Interviewer: What is the target?

Designer: An Abi-like protein from Eubacteriales, possibly just one domain of it. Its partner here is a helical minibinder of 92 residues.

Interviewer: These are the starting sequences.

Target: MMPQRLIYATKDLRNAIAHNDVIFDTRFRTGKIDKQVGHAISNVTGINNLTFDTITDYLILIIYQLKLLCVSKTDMRKMISGFEDIVDKLRLNIPTNIFSQIIHTDNQSKITILKAFVAR

Binder: MSEDRRMTPEEKYEALKRQVDDMGEELQEMLGEAASMDERDAKRVLKEALILQLQYIFVNHILRKLRDHYQDEPAIDALAEILEELRRAFRR

Structure prediction before any mutation:
Amino acid sequence: MMPQRLIYATKDLRNAIAHNDVIFDTRFRTGKIDKQVGHAISNVTGINNLTFDTITDYLILIIYQLKLLCVSKTDMRKMISGFEDIVDKLRLNIPTNIFSQIIHTDNQSKITILKAFVAR
Amino acid sequence: MSEDRRMTPEEKYEALKRQVDDMGEELQEMLGEAASMDERDAKRVLKEALILQLQYIFVNHILRKLRDHYQDEPAIDALAEILEELRRAFRR
Repeated sequence: MMPQRLIYATKDLRNAIAHNDVIFDTRFRTGKIDKQVGHAISNVTGINNLTFDTITDYLILIIYQLKLLCVSKTDMRKMISGFEDIVDKLRLNIPTNIFSQIIHTDNQSKITILKAFVAR
Repeated sequence: MSEDRRMTPEEKYEALKRQVDDMGEELQEMLGEAASMDERDAKRVLKEALILQLQYIFVNHILRKLRDHYQDEPAIDALAEILEELRRAFRR
């Protein structure tokens, strides 16, 4: 079942870190983000094209896990708002060619859907 | 008082990299402690670890994209400001 696979993914992360497999990469150490985790998140949230090539998709992954851990709507909204502020700072201060590698053009549509998901 | 010895963009980049490495060590320590906790306490620590991991992923990912762009000092300064804000705002 979908919740059990996320619990196993979280357990694998904790085990990898306990065995000194610290995550310096933007991907989880357990060999890459399991495609089934991405599909489950897409099905539940309605957010498509989760490739984890940009920081937007990692925000979605982390917010989804925090929601499963019963973090409040207020705290999750605050995190999403903080992310939007960070994106604005990056856009203003980082050359466009580098910014586009960090934030994809579908960022706003993904964030809009994520906000609706958190509100449910 | 202000800029007696001005850091080069490369020195600023390396200072950020050390701060990110420190975040990785903090994350590892936090999760290592959680490994010996009961389920309720481990869950609480996991929430905190997920927030720290998000901060780490953000800054590390951006830092890697800036690796070959040391000369873009405004970009390096913005990332430094973002890291400082993340460490204060989300770890309270």

Where is the site?

Designer: On a mostly helical, largely nonpolar surface that includes the target's I17, I55, I62, L66, F83 and I102. The binder's second helix lies along it, flanked by the first and third. All structures and binding effects here are computed, with nothing measured.

Interviewer: Each trial is compared with the reference, the best design so far. True or false: L46→F/I82→N would favor binding.

Designer: False; it is predicted to disfavor binding. In the second helix, L46 touches the target's T10 and L69, whereas phenylalanine meets L13, I17 and F24 in a shifted pose. In the third, I82 rests against the target's I86, K89 and L90, but asparagine only grazes N93. Either the displacement or the lost hydrophobic cover could be responsible.

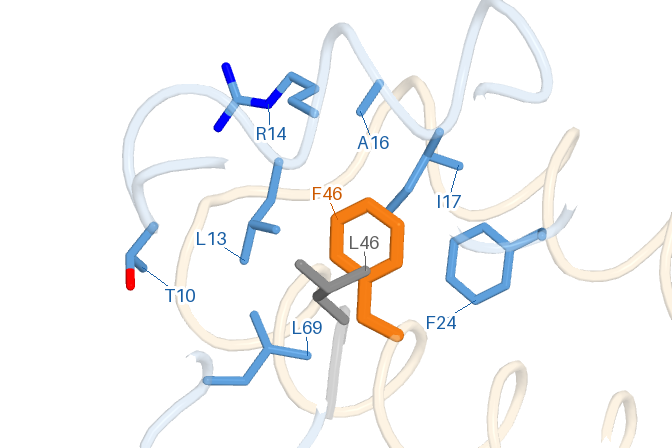
L46→F near the target's T10, L13, I17, F24 and L69, with the old side chain gray, the new one orange and target residues blue. Dashes in these pictures mark polar contacts in a single prediction; the text counts only contacts that most of the models share.

Interviewer: Does L50→A/E85→L bind more tightly than the reference?

Designer: No, predicted binding is weaker. L50, in the second helix, reaches the target's I62, Q65 and L66; little alanine keeps only L66. In the third helix, leucine at 85 touches the target's K89 but cannot form glutamate's salt bridge. The pose shifts, and both losses may matter.

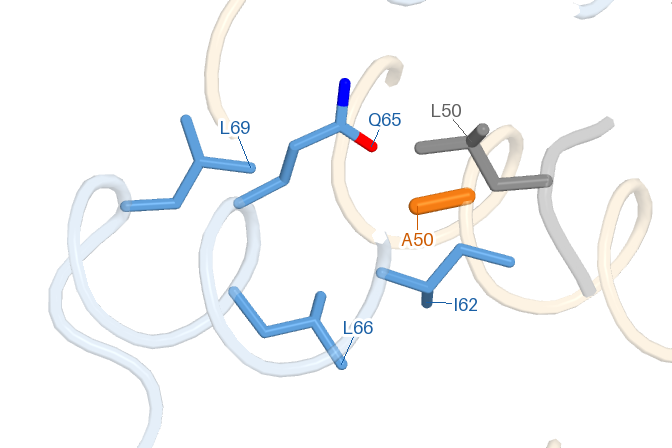
L50→A beside the target's I62, Q65, L66 and L69.

Interviewer: Is L31→D/L50→H likely to harm binding?

Designer: Yes, the prediction is severe harm. First-helix L31 lies against the target's I17, while aspartate scarcely reaches R14. Histidine at 50 keeps leucine's neighbors, but brings polar atoms to a greasy patch. Shedding water from those atoms may be costly.

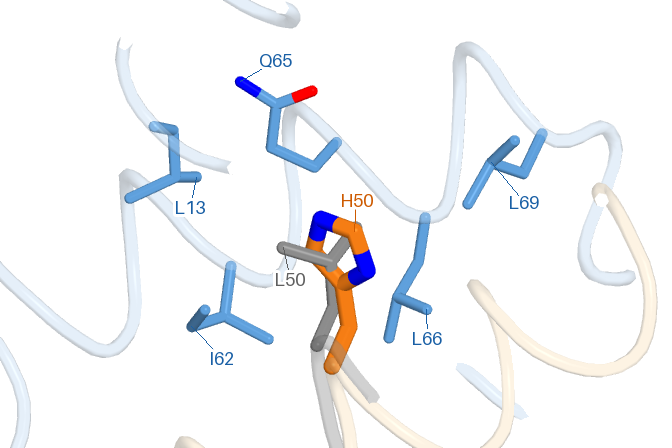
L50→H among the target's L13, I62, Q65, L66 and L69.

Interviewer: Does Q28→S/F58→M lose or gain affinity?

Designer: Neither, as modelled. Serine gives up the contact that first-helix Q28 makes with the target's I17. Methionine in the second helix preserves F58's contacts with the target's I55 and F83, so a flexible hydrophobe seems an adequate stand-in. The pose shifts, but the reference stays.

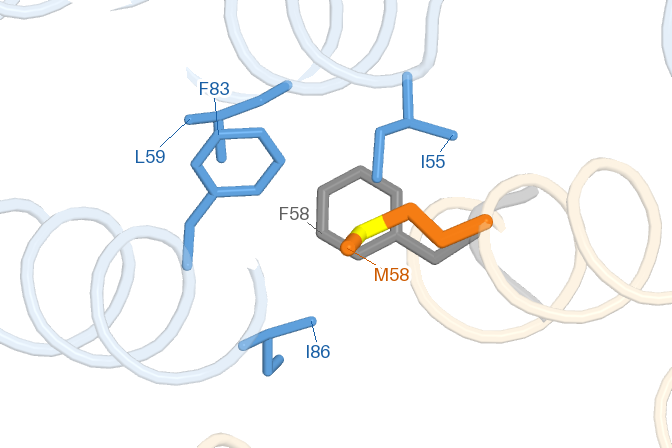
F58→M beside the target's I55, L59, F83 and I86.

Interviewer: Would Q28→D/H61→Y bind weaker or stronger?

Designer: Stronger, by prediction, and this becomes the reference. Position 28 trades the target's I17 for a salt bridge with K11 and contact with R14, basic neighbors that suit aspartate. In the second helix, tyrosine keeps H61's contacts with the target's I55 and I102, adds F24, and hydrogen-bonds to the backbone of D53 and Q101. The pose shifts, bringing the binder's G24 and L27 to the target's R14, and its L31 to T10. The two substitutions cannot be credited separately.

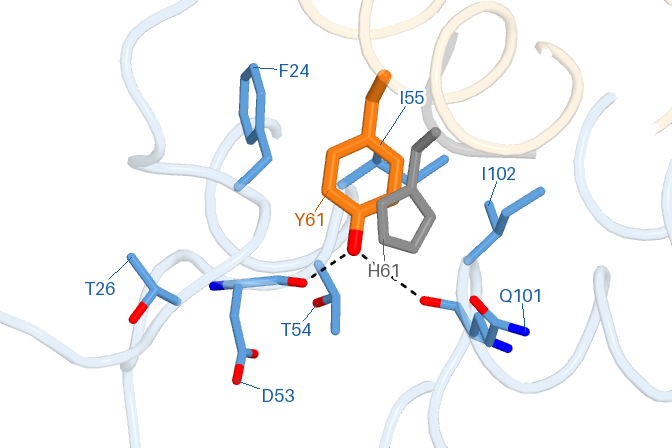
H61→Y among the target's F24, D53, I55, Q101 and I102.

Interviewer: True or false: L54→F/F90→Y would favor binding.

Designer: False; computed binding is unaffected. L54, midway along the second helix, touches the target's L59 and I62. Phenylalanine also reaches I55, Y58, M79 and F83. However, tyrosine at 90 loses the third helix's hold on the target's M79, and the binder's Y61 loses its bond to the target's D53. Gains and losses may cancel, and neither substitution is kept.

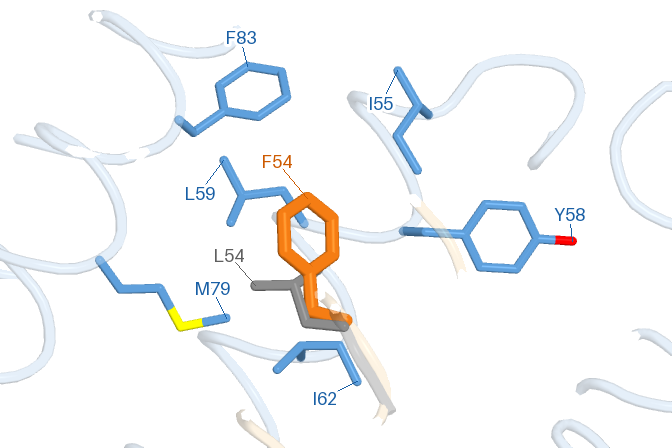
L54→F among the target's I55, Y58, L59, I62, M79 and F83.

Interviewer: Does L31→W/H69→L bind more tightly?

Designer: No, it is predicted to be far weaker. L31 sits against the target's T10 and K11, but tryptophan meets F24 instead. The binder's G24 and L27 lose the target's R14, and the D28 salt bridge breaks, suggesting that the bulky ring unseats the first helix. Loop position 69 touches the target's I98 with either side chain.

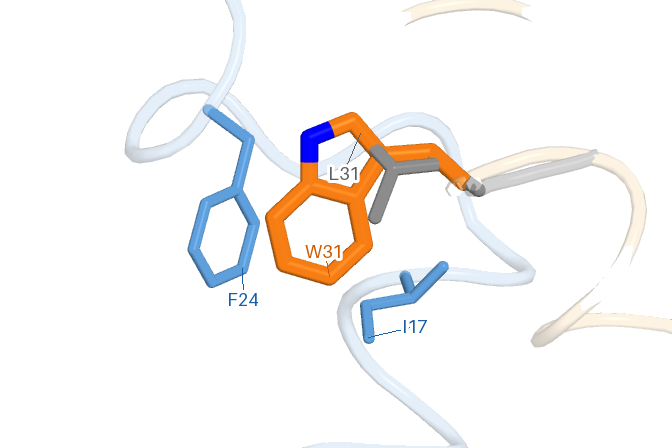
L31→W near the target's I17 and F24, with the old binder superposed on the new pose.

Interviewer: Is K47→I/K65→H likely to be harmful?

Designer: No, it is expected to be neutral, so the reference stands. Both are second-helix positions. Isoleucine keeps K47's contacts with the target's L69 and V71 but cannot hydrogen-bond to L69's backbone; the binder's K43 takes that over, perhaps compensating. Histidine drops K65's salt bridge with the target's D25, while keeping I102 and adding Q101.

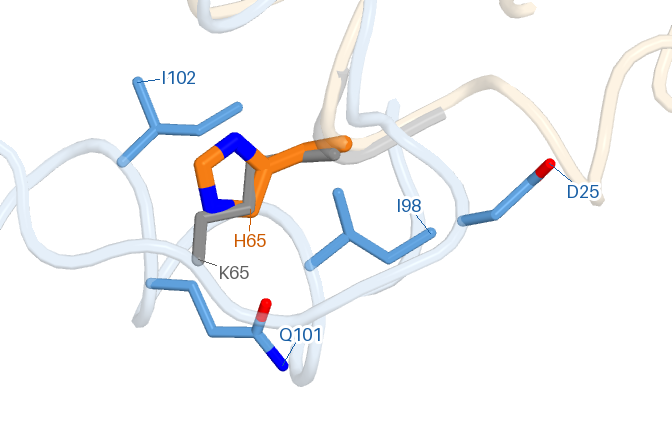
K65→H near the target's D25, I98, Q101 and I102.

Interviewer: Does D72→Q/A75→S lose or gain affinity?

Designer: Neither, in the prediction, and it is not carried forward. Loop residue D72 touches the target's P95, and third-helix A75 only brushes N93, I94 and P95. Neither replacement holds a lasting contact, so this rim probably contributes little.

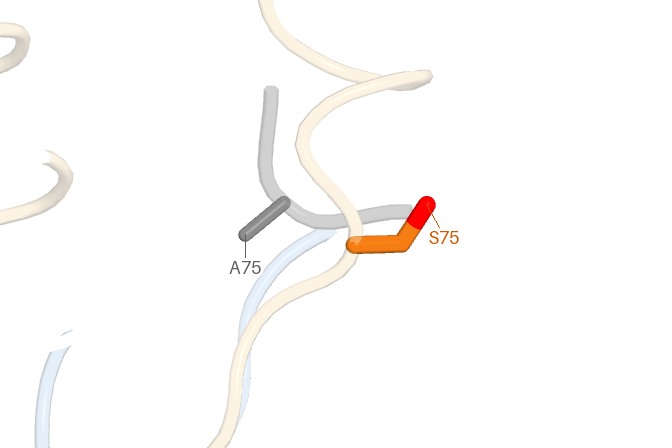
A75→S with the old binder superposed on the new pose and no target residue near enough to draw.

Interviewer: Would K43→I/L46→G bind weaker or stronger?

Designer: Much weaker, according to the model. Position 43, early in the second helix, touches the target's P3 either way. L46 nestles among the target's P3, L6, I7 and L69, whereas glycine hardly reaches I7. Glycine probably leaves a hydrophobic gap and loosens the helix, though it is not tested alone.

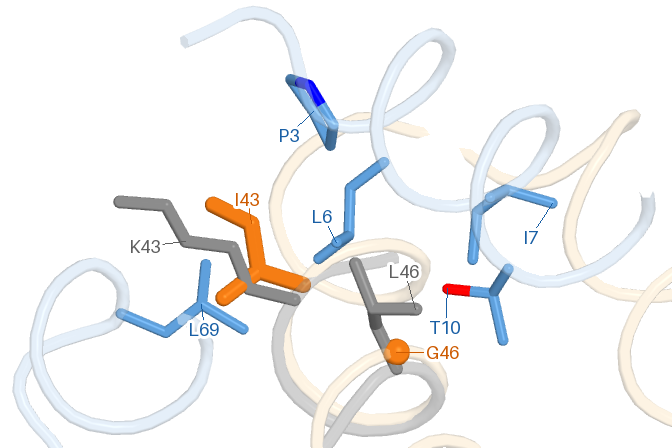
K43→I/L46→G beside the target's P3, L6, I7, T10 and L69.

Interviewer: True or false: E25→D/Q53→I would favor binding.

Designer: False; it is predicted to disfavor binding strongly. First-helix E25 only skims the target's R14, and aspartate makes a salt bridge there. Second-helix Q53 touches the target's L13 and hydrogen-bonds to T10's backbone. Isoleucine contacts L13 and R14 but cannot make that bond. The binder's Y61 also loses its bond to the target's Q101. These losses apparently outweigh the new ion pair.

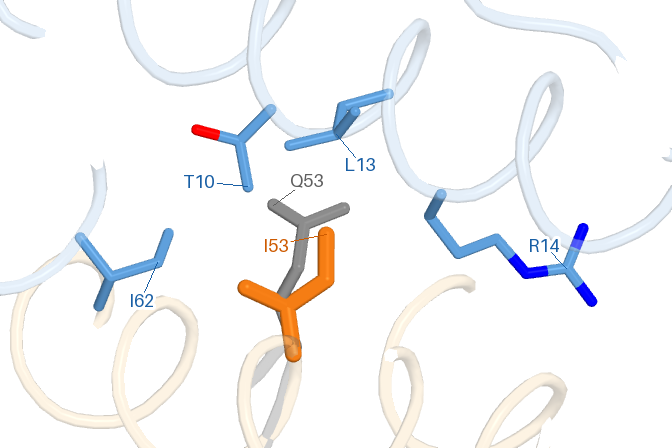
Q53→I near the target's T10, L13, R14 and I62.

Interviewer: Does Q53→E/F90→Y bind more tightly?

Designer: No, modelled binding is weaker. Glutamate lacks glutamine's hydrogen-bond donor, and leaves the target's T10 and L13 for nonpolar F24 and I62, poor company for a charge. The binder's D28 loses its salt bridge too. Tyrosine at 90 keeps the target's M79 and bonds to the backbone of M79 and F83. Both replacements of Q53 lose the T10 bond, a plausible shared cause.

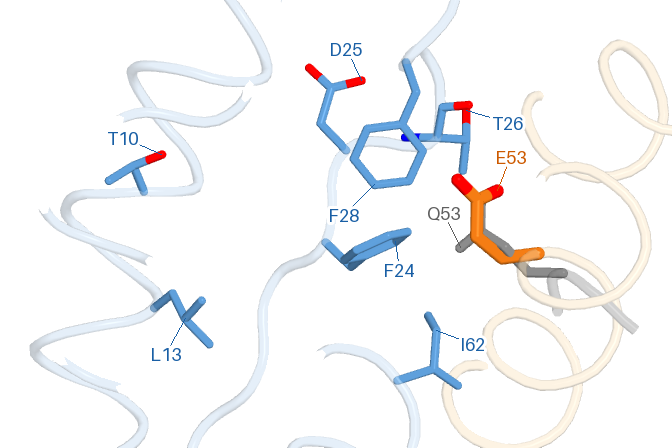
Q53→E near the target's T10, L13, F24 and I62.

Interviewer: Is H69→I/L86→W likely to be harmful?

Designer: No, it is predicted to be neutral, leaving the reference in place. Position 69 still touches the target's I98, and third-helix position 86 still touches the target's I86. Tryptophan's extra bulk finds no new partner. Elsewhere, the binder's E25 and K47 gain salt bridges while other contacts lapse.

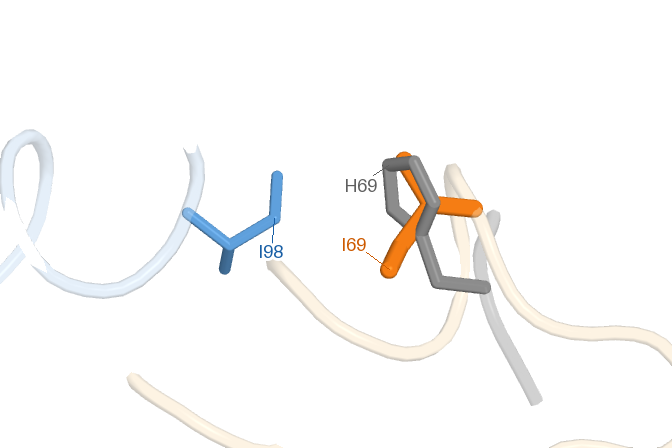
H69→I beside the target's I98.

Interviewer: Does L54→F/Q55→N lose or gain affinity?

Designer: It gains predicted affinity and becomes the reference. Phenylalanine again extends leucine's reach from the target's L59 and I62 to I55, Y58, M79 and F83, while the binder's Q53 and I57 add contacts. Position 55 has no stable target contact before or after. Filling the hydrophobic pocket is an attractive explanation, but L54→F was neutral alongside F90→Y. That partner may have masked a benefit, or Q55→N may help indirectly.

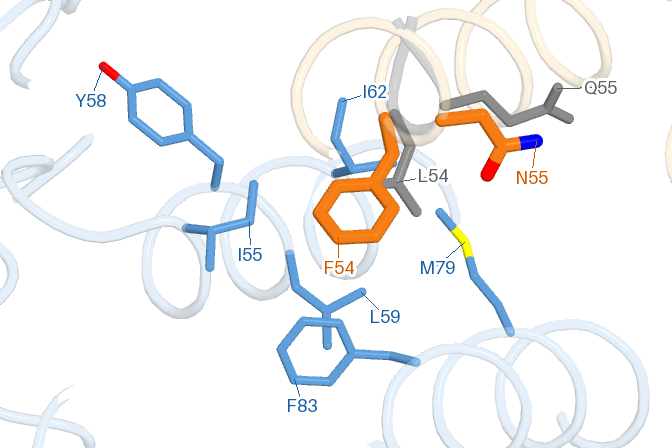
L54→F/Q55→N with the target's I55, Y58, L59, I62, M79 and F83.

Interviewer: Would N60→D/R64→D bind weaker or stronger?

Designer: Far weaker, by prediction. Late in the second helix, N60 touches the target's I17, and R64 hydrogen-bonds to I17's backbone and to N20. Both aspartates lose contact. Aspartate is much shorter than arginine and cannot donate those bonds, which may explain the drop. The binder's D28 salt bridge also disappears.

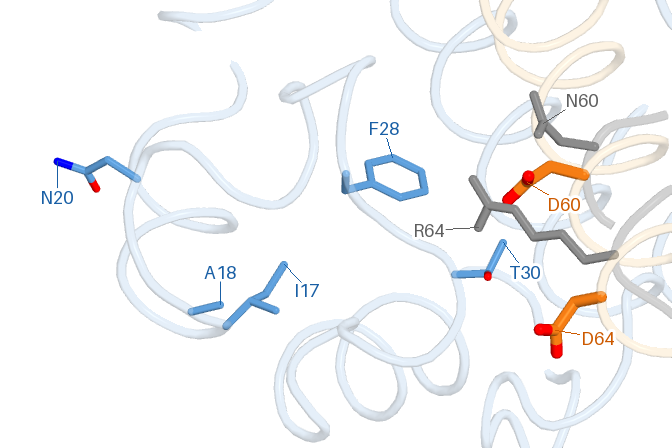
N60→D/R64→D near the target's I17, A18, N20 and F28.

Interviewer: True or false: L50→P/E85→Q would favor binding.

Designer: False; it is expected to disfavor binding. Proline keeps the target's I62 and L66 but loses Q65, and tends to distort a helix. The binder's D28 and L31 also lose contacts. Position 85 only grazes the target's K89 either way, so proline is the likelier cause.

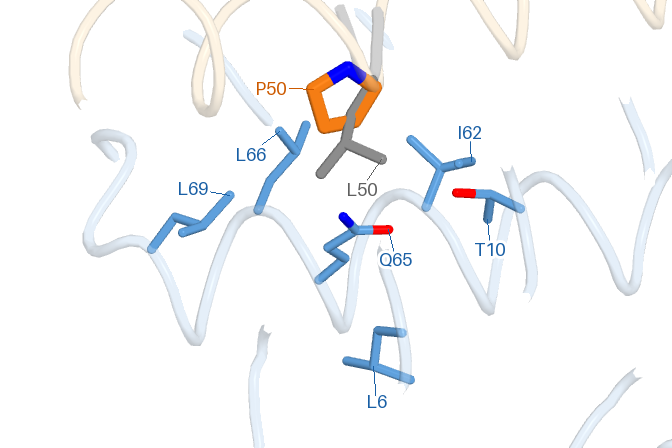
L50→P near the target's I62, Q65, L66 and L69.

Interviewer: Does L50→F/A78→V bind more tightly?

Designer: No, computed binding is much weaker. Phenylalanine keeps leucine's partners and adds the target's T10 and L69. Third-helix valine adds the target's K89 to alanine's N93. Yet the binder's K47 loses the target's L69, and its F58 loses L90. The larger side chains may wedge neighboring contacts apart.

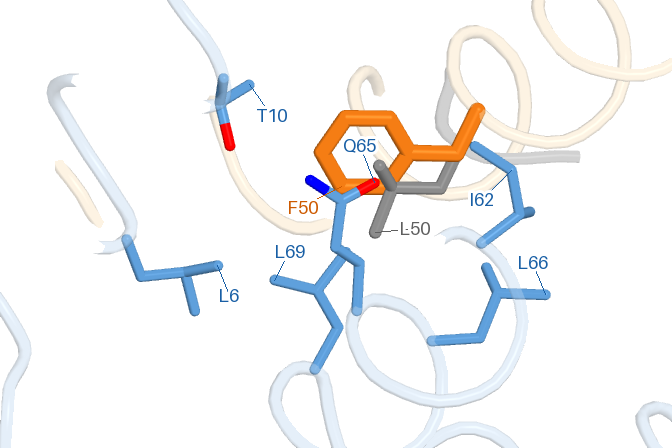
L50→F among the target's T10, I62, Q65, L66 and L69.

Interviewer: Which design is best overall?

Designer: The one carrying Q28→D/L54→F/Q55→N/H61→Y. It is predicted to bind far better than the start, with a confidently modelled interface.

Final binder: MSEDRRMTPEEKYEALKRQVDDMGEELDEMLGEAASMDERDAKRVLKEALILQFNYIFVNYILRKLRDHYQDEPAIDALAEILEELRRAFRR

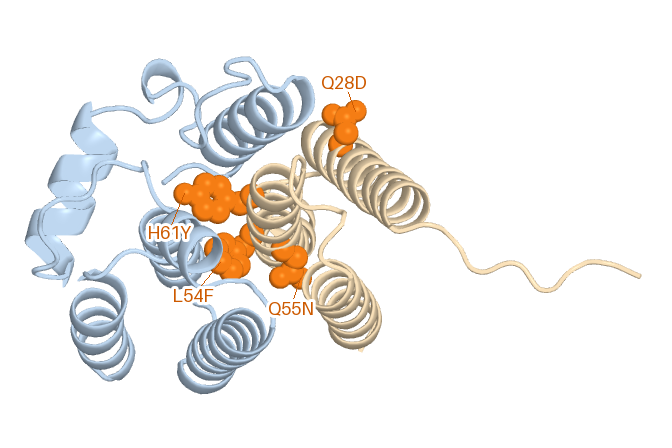
The final complex, with the target pale blue, the binder pale orange and side chains that differ from the start as orange spheres.

Interviewer: What does this target want from a binder?

Designer: The predictions favor a second helix with well-fitted hydrophobes: leucine at 46 and 50, phenylalanine at 54 in the company of N55, and phenylalanine or methionine at 58. Around these, they favor hydrogen-bond donors that reach the target's backbone, namely Q53, Y61 and R64. On the first helix, they favor aspartate at 28 facing the target's K11 and R14, with leucine at 31. The rim at binder positions 72 and 75 looks tolerant.

They disfavor resizing L46, making position 50 smaller, bulkier, polar or proline, putting charge or bulk at 31, removing the donor at 53, and placing acids at 60 and 64. Making the binder's I82 polar also looks risky. Because substitutions come in pairs, each single-position preference remains an inference.